Side-chain replacements in an antibody Fv against a tetratricopeptide repeat protein

The target is a bacterial tetratricopeptide repeat-containing protein, or possibly one domain of it.

Target sequence: MDETLTRINEGVQLHHQQGRREAARDLFAQVWEEIGGERGDPLHVCVLAHSMADVQDDVHEELLWDQRALAAADLLTDGRVAQAGVPMSVAALYPSLHLNLGECYRRLGDLDRARECLRQARAGIDALGDDAYGQLIRSGLDRLAQQLG

Starting heavy (HC) and light (LC) chains, each numbered sequentially: VH: DVQLQESGPSLVKPSQTLSLTCSVTGDSSSSDDSSWIRKFPGNRLEYMGYVHILFHFHYNPSLKSRISITRDTSKNQYYLDLNSVTTEDTATYYCANDLVAYWGQGTLVTVSA VL: DIVLTQSPATLSVTPGNSVSLSCRASQSILKYLHWYQQKSHESPRLLIKAATERLSGIPSRFSGSGSGTDFTLSINSVETEDFGMYFCQQLFDKAITFGGGTKLEIK

Structure prediction before any mutation:
């Protein structure tokens, strides 16, 4: 098992199980330094940045981390994802990444950018499977669309 | 096809931790998520939570402080730990894959002194 | 949390007759409603996803309809193998919930 992904999951468990949001942030910060920050393995950077965004209190910080996750996905290959044992294409990650950005922009009041993120997520939606994960992302996009009117 | 099998104790004492294992066999593409659901006496279903390898998403807020769902990818197994159980946690516990598309057979756990 | 209210709690029917089972959501969930069947001593089985999409292998006598807050599972010409519990479940919100169920029993 990839040790870095395991440590990231430990931080996610701290947040969701124990309500230890700051401890999760501290663990993610340690892992971020260990992998070399934005220059680390794109898979690790993408997953870590996504997880770090979820533990931010400030939507501006959440947006920054979500932008880092998107930038890392641009460097990922299907080969690297397959090597990690994840049965997803890189293309399948983008609807979720754009959903997260769109939600951040909506909360910031930048509705034009939020609508652009929604368009980008929907443009890639065929890469999502018809499985539970795909249904969850699709429902999130529909929810965002309702909120943007 | 995917097959799921729950295993663990059938009797747990109040205040202890309930620990269950879900073993997944068959098509390996199904191993990237796991959900736990329980069915109480009286047929009420409760979604407990789920884990995904890249996106650890959800647990039922009412269980937030007590629940842990973890994975051992080398064994293709998922684990449920529910801390500080009471008699109200008596239920049939199911693991499921592809969120809730494929269900195990279920295992009855009784919490009793 | 989104509350799903199923009615009736119990529905008695003679085989060959048709029935409709109701699921009402406490807020709009668009189309993100699933229907499950659970027969005695069996695990739940997904019948209908996204309110209307019948899964492969599910008999055509099962159909789903509705959107928003009001959803219906229809069973045309109930067969003896159809008796059991029926649950609805929403996948609109990350806090996934189930309805209380409808028991379909022989009249």
């Amino acid at each position: 098992m990839d040790e870095t992904l395991t440590r990231i999951n430990e931080g996610v468990q701290l947040h969701h199980q124990q309500g230890r949001r700051e401890a999760a942030r501290d663990l993610f910060a340690q892992v971020w330094e260990e992998i070399g920050g934005e220059r680390g393995d794109p898979l690790h950077v993408c997953v870590l940045a996504h997880s770090m965004a979820d533990v931010q209190d400030d939507v501006h910080e959440e947006l920054l981390w979500d932008q880092r996750a998107l930038a890392a996905a641009d460097l990922l290959t299907d080969g690297r994802v397959a090597q990690a044992g994840v049965p997803m294409s890189v293309a399948a990650l983008y609807p979720s990444l754009h959903l997260n950005l769109g939600e951040c922009y909506r909360r910031l009041g930048d509705l034009d950018r939020a609508r652009e993120c929604l368009r980008q997520a929907r443009a890639g939606i065929d890469a999502l499977g018809d499985d539970a994960y795909g249904q969850l992302i699709r429902s999130g996009l529909d929810r965002l669309a309702q909120q943007l009117g | 096809d995917v097959q799921l099998q729950e295993s663990g104790p059938s009797l747990v004492k109040p205040s202890q931790t309930l620990s269950l294992t879900c073993s997944v066999t068959g098509d390996s593409s199904s191993s990237d998520d796991s959900s736990w659901i329980r069915k109480f006496p009286g047929n009420r279903l409760e979604y407990m939570g789920y884990v995904h390898i890249l996106f650890h998403f959800h647990y039922n807020p009412s269980l937030k402080s007590r629940i842990s769902i973890t994975r051992d990818t080398s064994k293709n197994q998922y684990y449920l730990d529910l801390n500080s159980v009471t008699t109200e946690d008596t239920a049939t516990y199911y693991c499921a894959n592809d969120l809730v598309a494929y269900w195990g057979q279920g295992t009855l756990v009784t919490v009793s002194a | 949390d989104i509350v799903l209210t199923q009615s009736p709690a119990t529905l008695s029917v003679t085989p060959g007759n048709s029935v409709s089972l109701s699921c009402r959501a406490s807020q709009s969930i668009l189309k993100y409603l699933h229907w499950y069947q659970q027969k005695s001593h069996e695990s739940p089985r997904l019948l209908i996803k996204a309110a209307t999409e019948r899964l492969s292998g599910i008999p055509s006598r099962f159909s789903g309809s509705g959107s928003g807050t009001d959803f219906t599972l229809s069973i045309n010409s109930v067969e003896t193998e159809d008796f059991g519990m029926y649950f609805c479940q929403q996948l609109f919100d990350k806090a996934i919930t189930f309805g209380g169920g409808t028991k379909l029993e022989i009249k």

All structures and binding outcomes here were computed, not measured.

1. The pair HC Y59N and LC Y32D ranked far lower than the starting design, the first incumbent. HC Y59, in CDR-H2, had rested against target H16. LC Y32, in CDR-L1, had lain against target R138, S139 and D142, hydrogen-bonding to D142 and the R138 backbone. The variant could not be placed reliably, but an aspartate near D142 would plausibly be repelled.

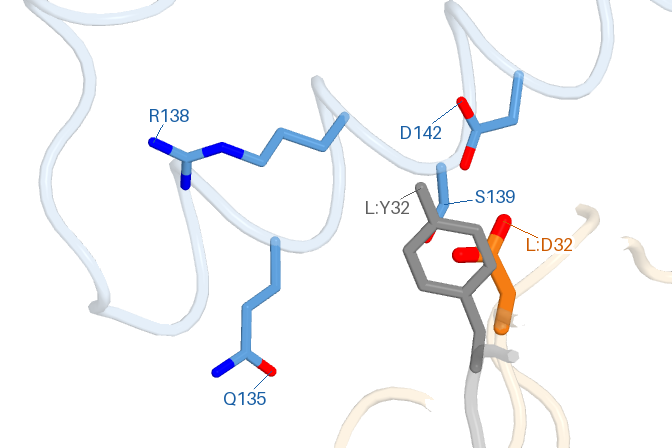
LC Y32D, with the old side chain gray, the new one orange, and target Q135, R138, S139 and D142 blue. Only one of the repeated predictions is pictured each time, with dashes for its possible hydrogen bonds; a bond that most other predictions lack is treated as absent in the text.

2. HC L54I with LC D93E was predicted to be neutral. Both replacements conserved side-chain character: isoleucine in CDR-H2 met target V86 as leucine had, and glutamate in CDR-L3, like aspartate, only grazed target R143.

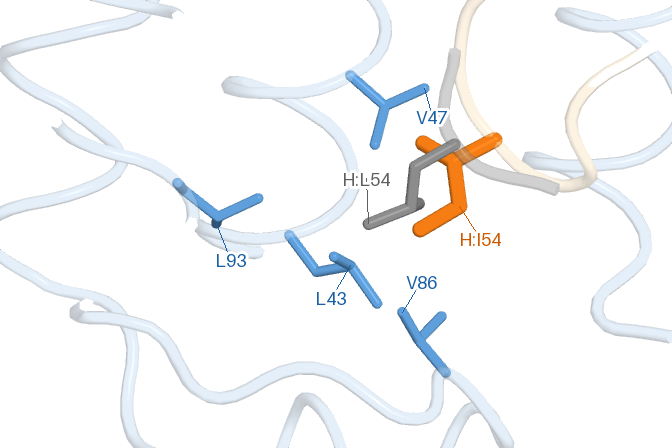
HC L54I with target L43, V47, V86 and L93.

3. With HC Y59L and LC Y32K, the design was predicted to bind worse. Leucine scarcely reached target H16. Lysine formed a salt bridge with target D142 but gave up tyrosine's contacts with R138, suggesting that a complementary charge was not enough to offset the loss of the rings.

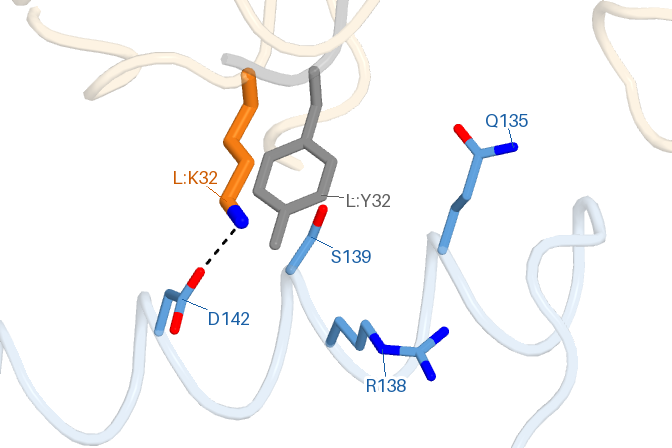
LC Y32K with target Q135, R138, S139 and D142.

4. Introducing HC S29I and HC F57W left the rank about the same. Position 29, in CDR-H1, made no stable contact with either side chain. In CDR-H2, tryptophan covered target V12 and H16, where phenylalanine had only brushed H16. Contacts with target D131 and Q146 disappeared elsewhere, perhaps cancelling the gain.

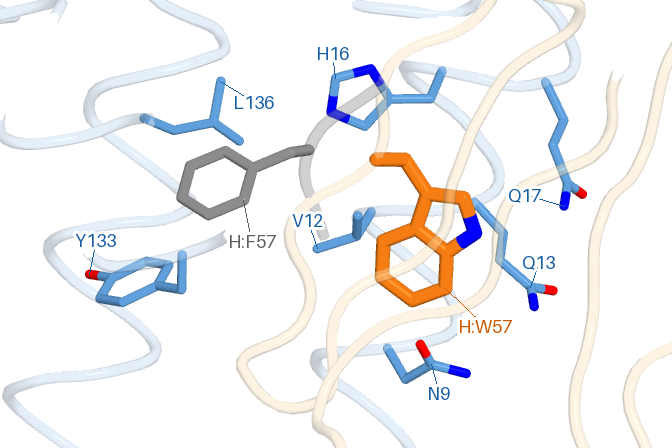
HC F57W with target N9, V12, Q13, H16, Q17, Y133 and L136.

5. The variant carrying HC Y50Q and LC Y32I was expected to be a much weaker binder. No dependable complex emerged. HC Y50, in CDR-H2, had only skimmed target L136, so removal of the extensively engaged LC Y32 was the likelier cause, though it was not tested alone.

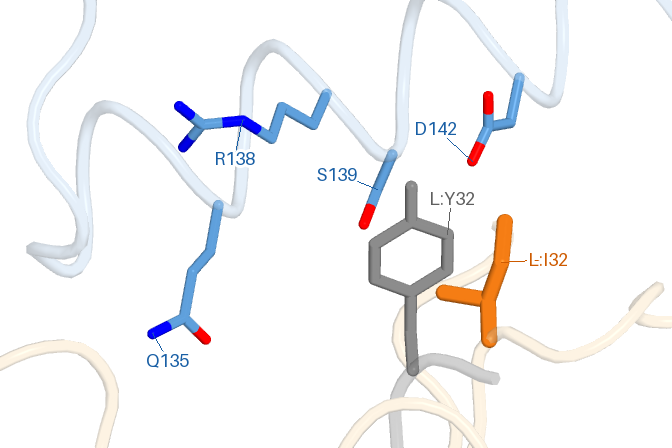
LC Y32I with target Q135, R138, S139 and D142.

6. Together, HC F57I and LC F92W ranked higher and gave a new incumbent. Isoleucine exchanged a glancing contact with target H16 for hydrophobic packing against V12. In CDR-L3, tryptophan preserved the backbone hydrogen bonds to target S139 and R143, while its larger ring extended the packing from R143 to D142 and Q146. Either replacement could have contributed.

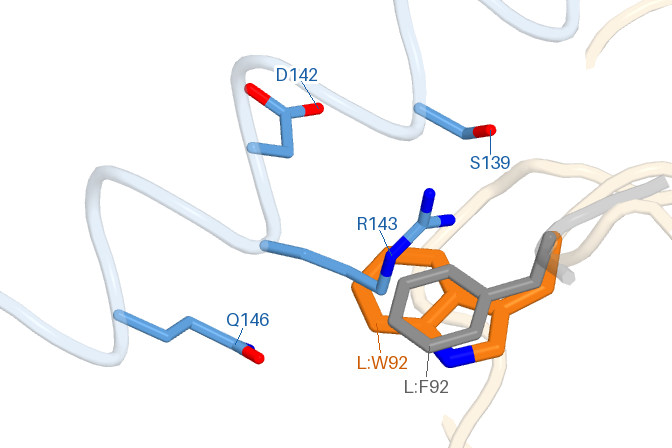
LC F92W with target S139, D142, R143 and Q146.

7. HC Y50F plus HC F55V was expected to leave affinity essentially unchanged. Phenylalanine met target L136 as tyrosine had, so the hydroxyl seemed dispensable. HC F55, in CDR-H2, lacked a stable contact in this incumbent, whereas valine reached target I8, N9 and V12. Meanwhile, HC D33 lost a hydrogen bond to the backbone of target Y133. Neither replacement was retained.

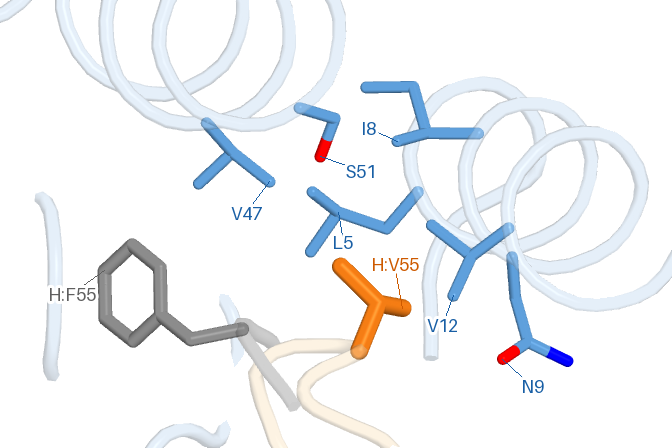
HC F55V with target L5, I8, N9, V12, V47 and S51, the old binder overlaid on the new pose.

8. Combining HC Y59F with LC L91G was predicted to be deleterious. Phenylalanine still lay against target H16 and Q17 but lacked the hydroxyl for the incumbent's hydrogen bond to Q13. Glycine in CDR-L3 surrendered leucine's packing against target Q135 and L136, along with a backbone hydrogen bond to S139. Both losses may have mattered.

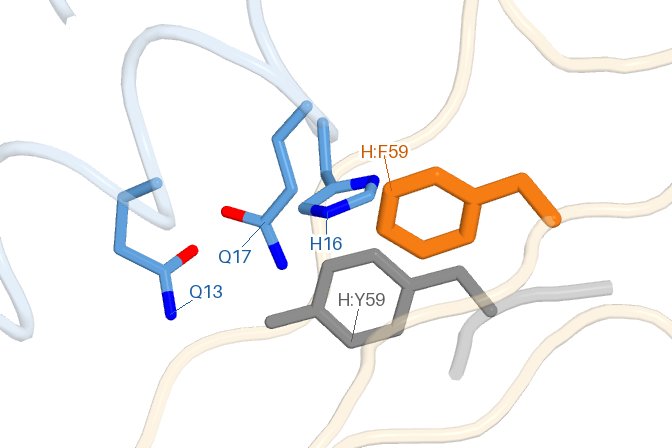
HC Y59F with target Q13, H16 and Q17.

9. HC F55Y and LC Y32S were jointly expected to reduce affinity. The new tyrosine gained contacts with target M1, L5 and N9. Serine hydrogen-bonded to target S139 but was too small to reproduce the ring's contacts with R138 and D142, and LC W92 lost its bond to S139. The light-chain losses probably outweighed the gain.

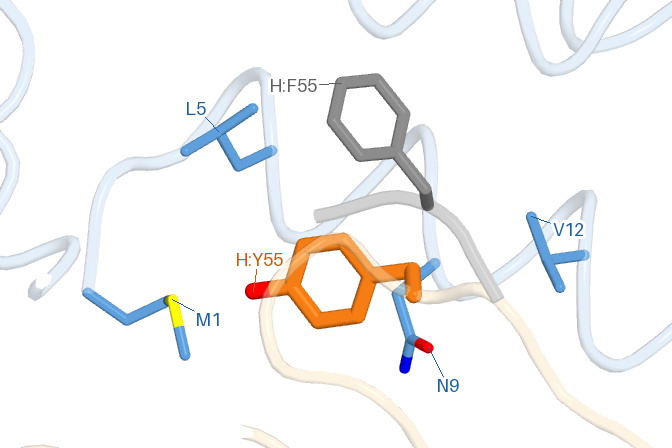
HC F55Y with target M1, L5, N9 and V12, the old binder overlaid on the new pose.

10. The CDR-H1 replacements HC S30W and HC S31A made little difference to the rank. HC S30 had packed against target P87, and HC S31 had just touched it. Neither new side chain engaged the target consistently, so the added bulk supplied no direct contact and the serines appeared unimportant.

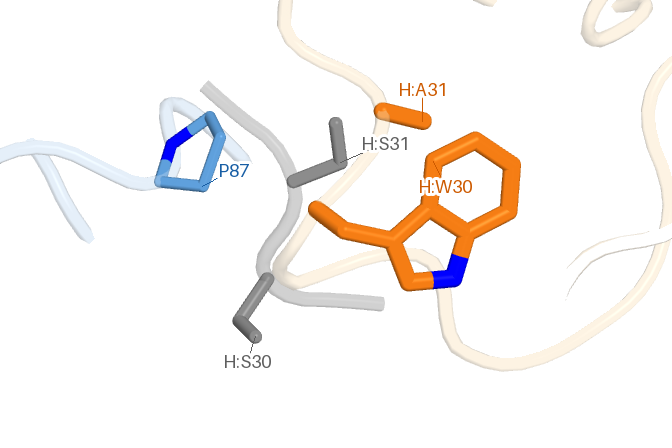
HC S30W and HC S31A with target P87.

11. A design bearing HC L54I and LC W92K ranked lower. Isoleucine retained leucine's contacts with target V86 and M88. Lysine, however, lost tryptophan's packing and backbone hydrogen bonds, remaining only at the fringe of the like-charged target R143. Since HC L54I had been tolerated in step 2, lysine was probably responsible.

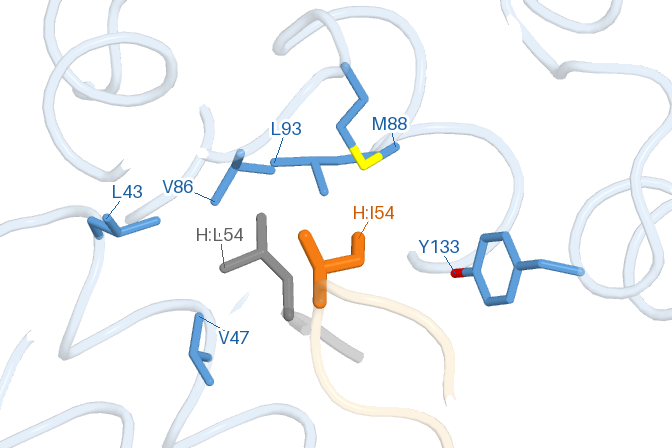
HC L54I with target L43, V47, V86, M88, L93 and Y133.

12. HC D32Y together with LC I96F was predicted to bind better and became the incumbent. In CDR-H1, tyrosine removed a negative charge close to target D131, packed against P87 and hydrogen-bonded to its backbone. In CDR-L3, phenylalanine reached target A132 and L136, where isoleucine had hardly met L136. Reduced repulsion and fuller packing may both have helped, despite hydrogen bonds lost elsewhere.

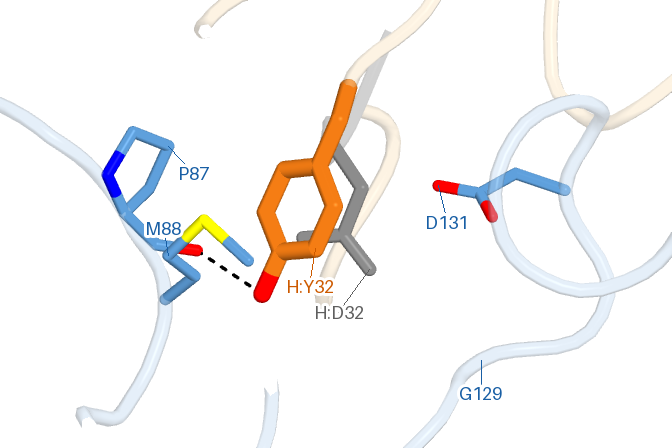
HC D32Y with target P87, M88, G129 and D131.

13. The CDR-H2 pair HC H52T and HC H58Y was expected to enhance affinity and was carried forward. Threonine kept histidine's contact with target Y133 and added A132, perhaps because the compact side chain fitted more closely. Position 58 had no persistent target contact before or after, so the contacts could not explain any contribution it made.

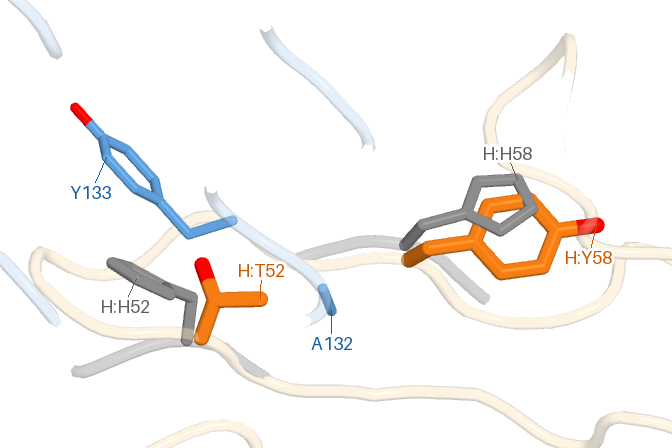
HC H52T and HC H58Y with target A132 and Y133.

14. With HC Y32V and LC Y32I, predicted binding was far worse. Valine touched target P87 and D131 but lost the hydrogen bond that HC Y32 made, in this incumbent, to the G85 backbone. Isoleucine only grazed target Q135, S139 and D142, forfeiting the bonds to R138 and D142. Every variant lacking LC Y32 had ranked lower, although each also carried another replacement.

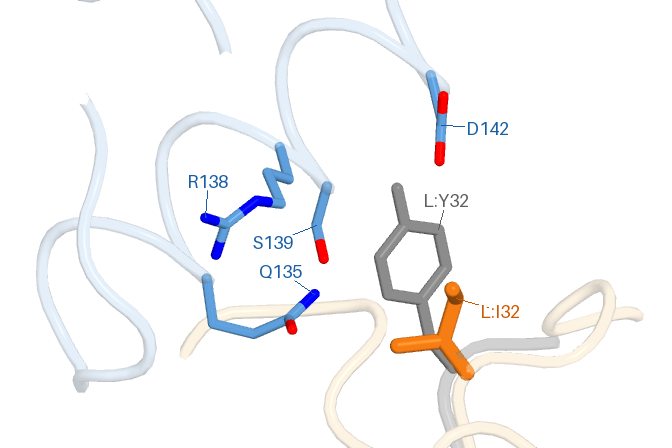
LC Y32I with target Q135, R138, S139 and D142.

The best design came from step 13 and ranked far higher than the start, with a confidently predicted interface. It carried HC D32Y, H52T, F57I and H58Y, and LC F92W and I96F.

Final sequence: VH: DVQLQESGPSLVKPSQTLSLTCSVTGDSSSSYDSSWIRKFPGNRLEYMGYVTILFHIYYNPSLKSRISITRDTSKNQYYLDLNSVTTEDTATYYCANDLVAYWGQGTLVTVSA VL: DIVLTQSPATLSVTPGNSVSLSCRASQSILKYLHWYQQKSHESPRLLIKAATERLSGIPSRFSGSGSGTDFTLSINSVETEDFGMYFCQQLWDKAFTFGGGTKLEIK

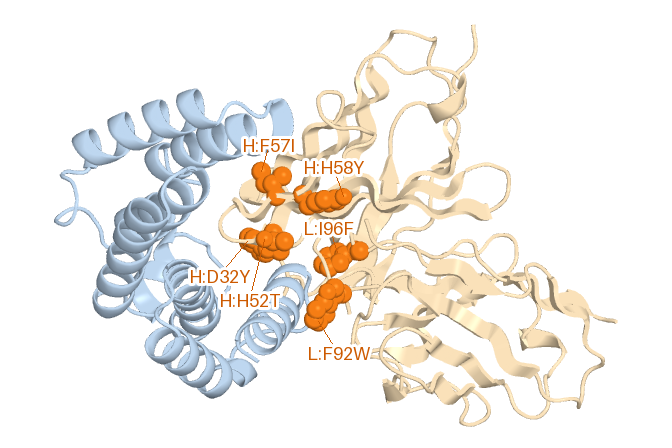
The final complex, with the target pale blue, the binder pale orange and side chains differing from the start as orange spheres.

The predictions favored broad aromatic side chains against the target helix spanning Q135 to Q146: tyrosine at LC 32, able to hydrogen-bond to R138 and D142, and tryptophan at LC 92, covering D142, R143 and Q146. They also favored hydrophobic packing from LC L91 and F96 around target Q135 and L136.

On the heavy chain, the preferred combination placed tyrosine at 32 against the target's G85–P87 loop, threonine at 52 beside A132 and Y133, isoleucine at 57 against V12, and tyrosine at 59 by Q13, H16 and Q17. HC 54 and 55 tolerated some hydrophobic alternatives, while added bulk at HC 29 and 30 brought no evident benefit.

The changes to avoid, as inferred from paired replacements, were shrinking the tyrosines at LC 32, HC 32 or HC 59, removing the side chain at LC 91, and placing like charges near target D131, D142 or R143.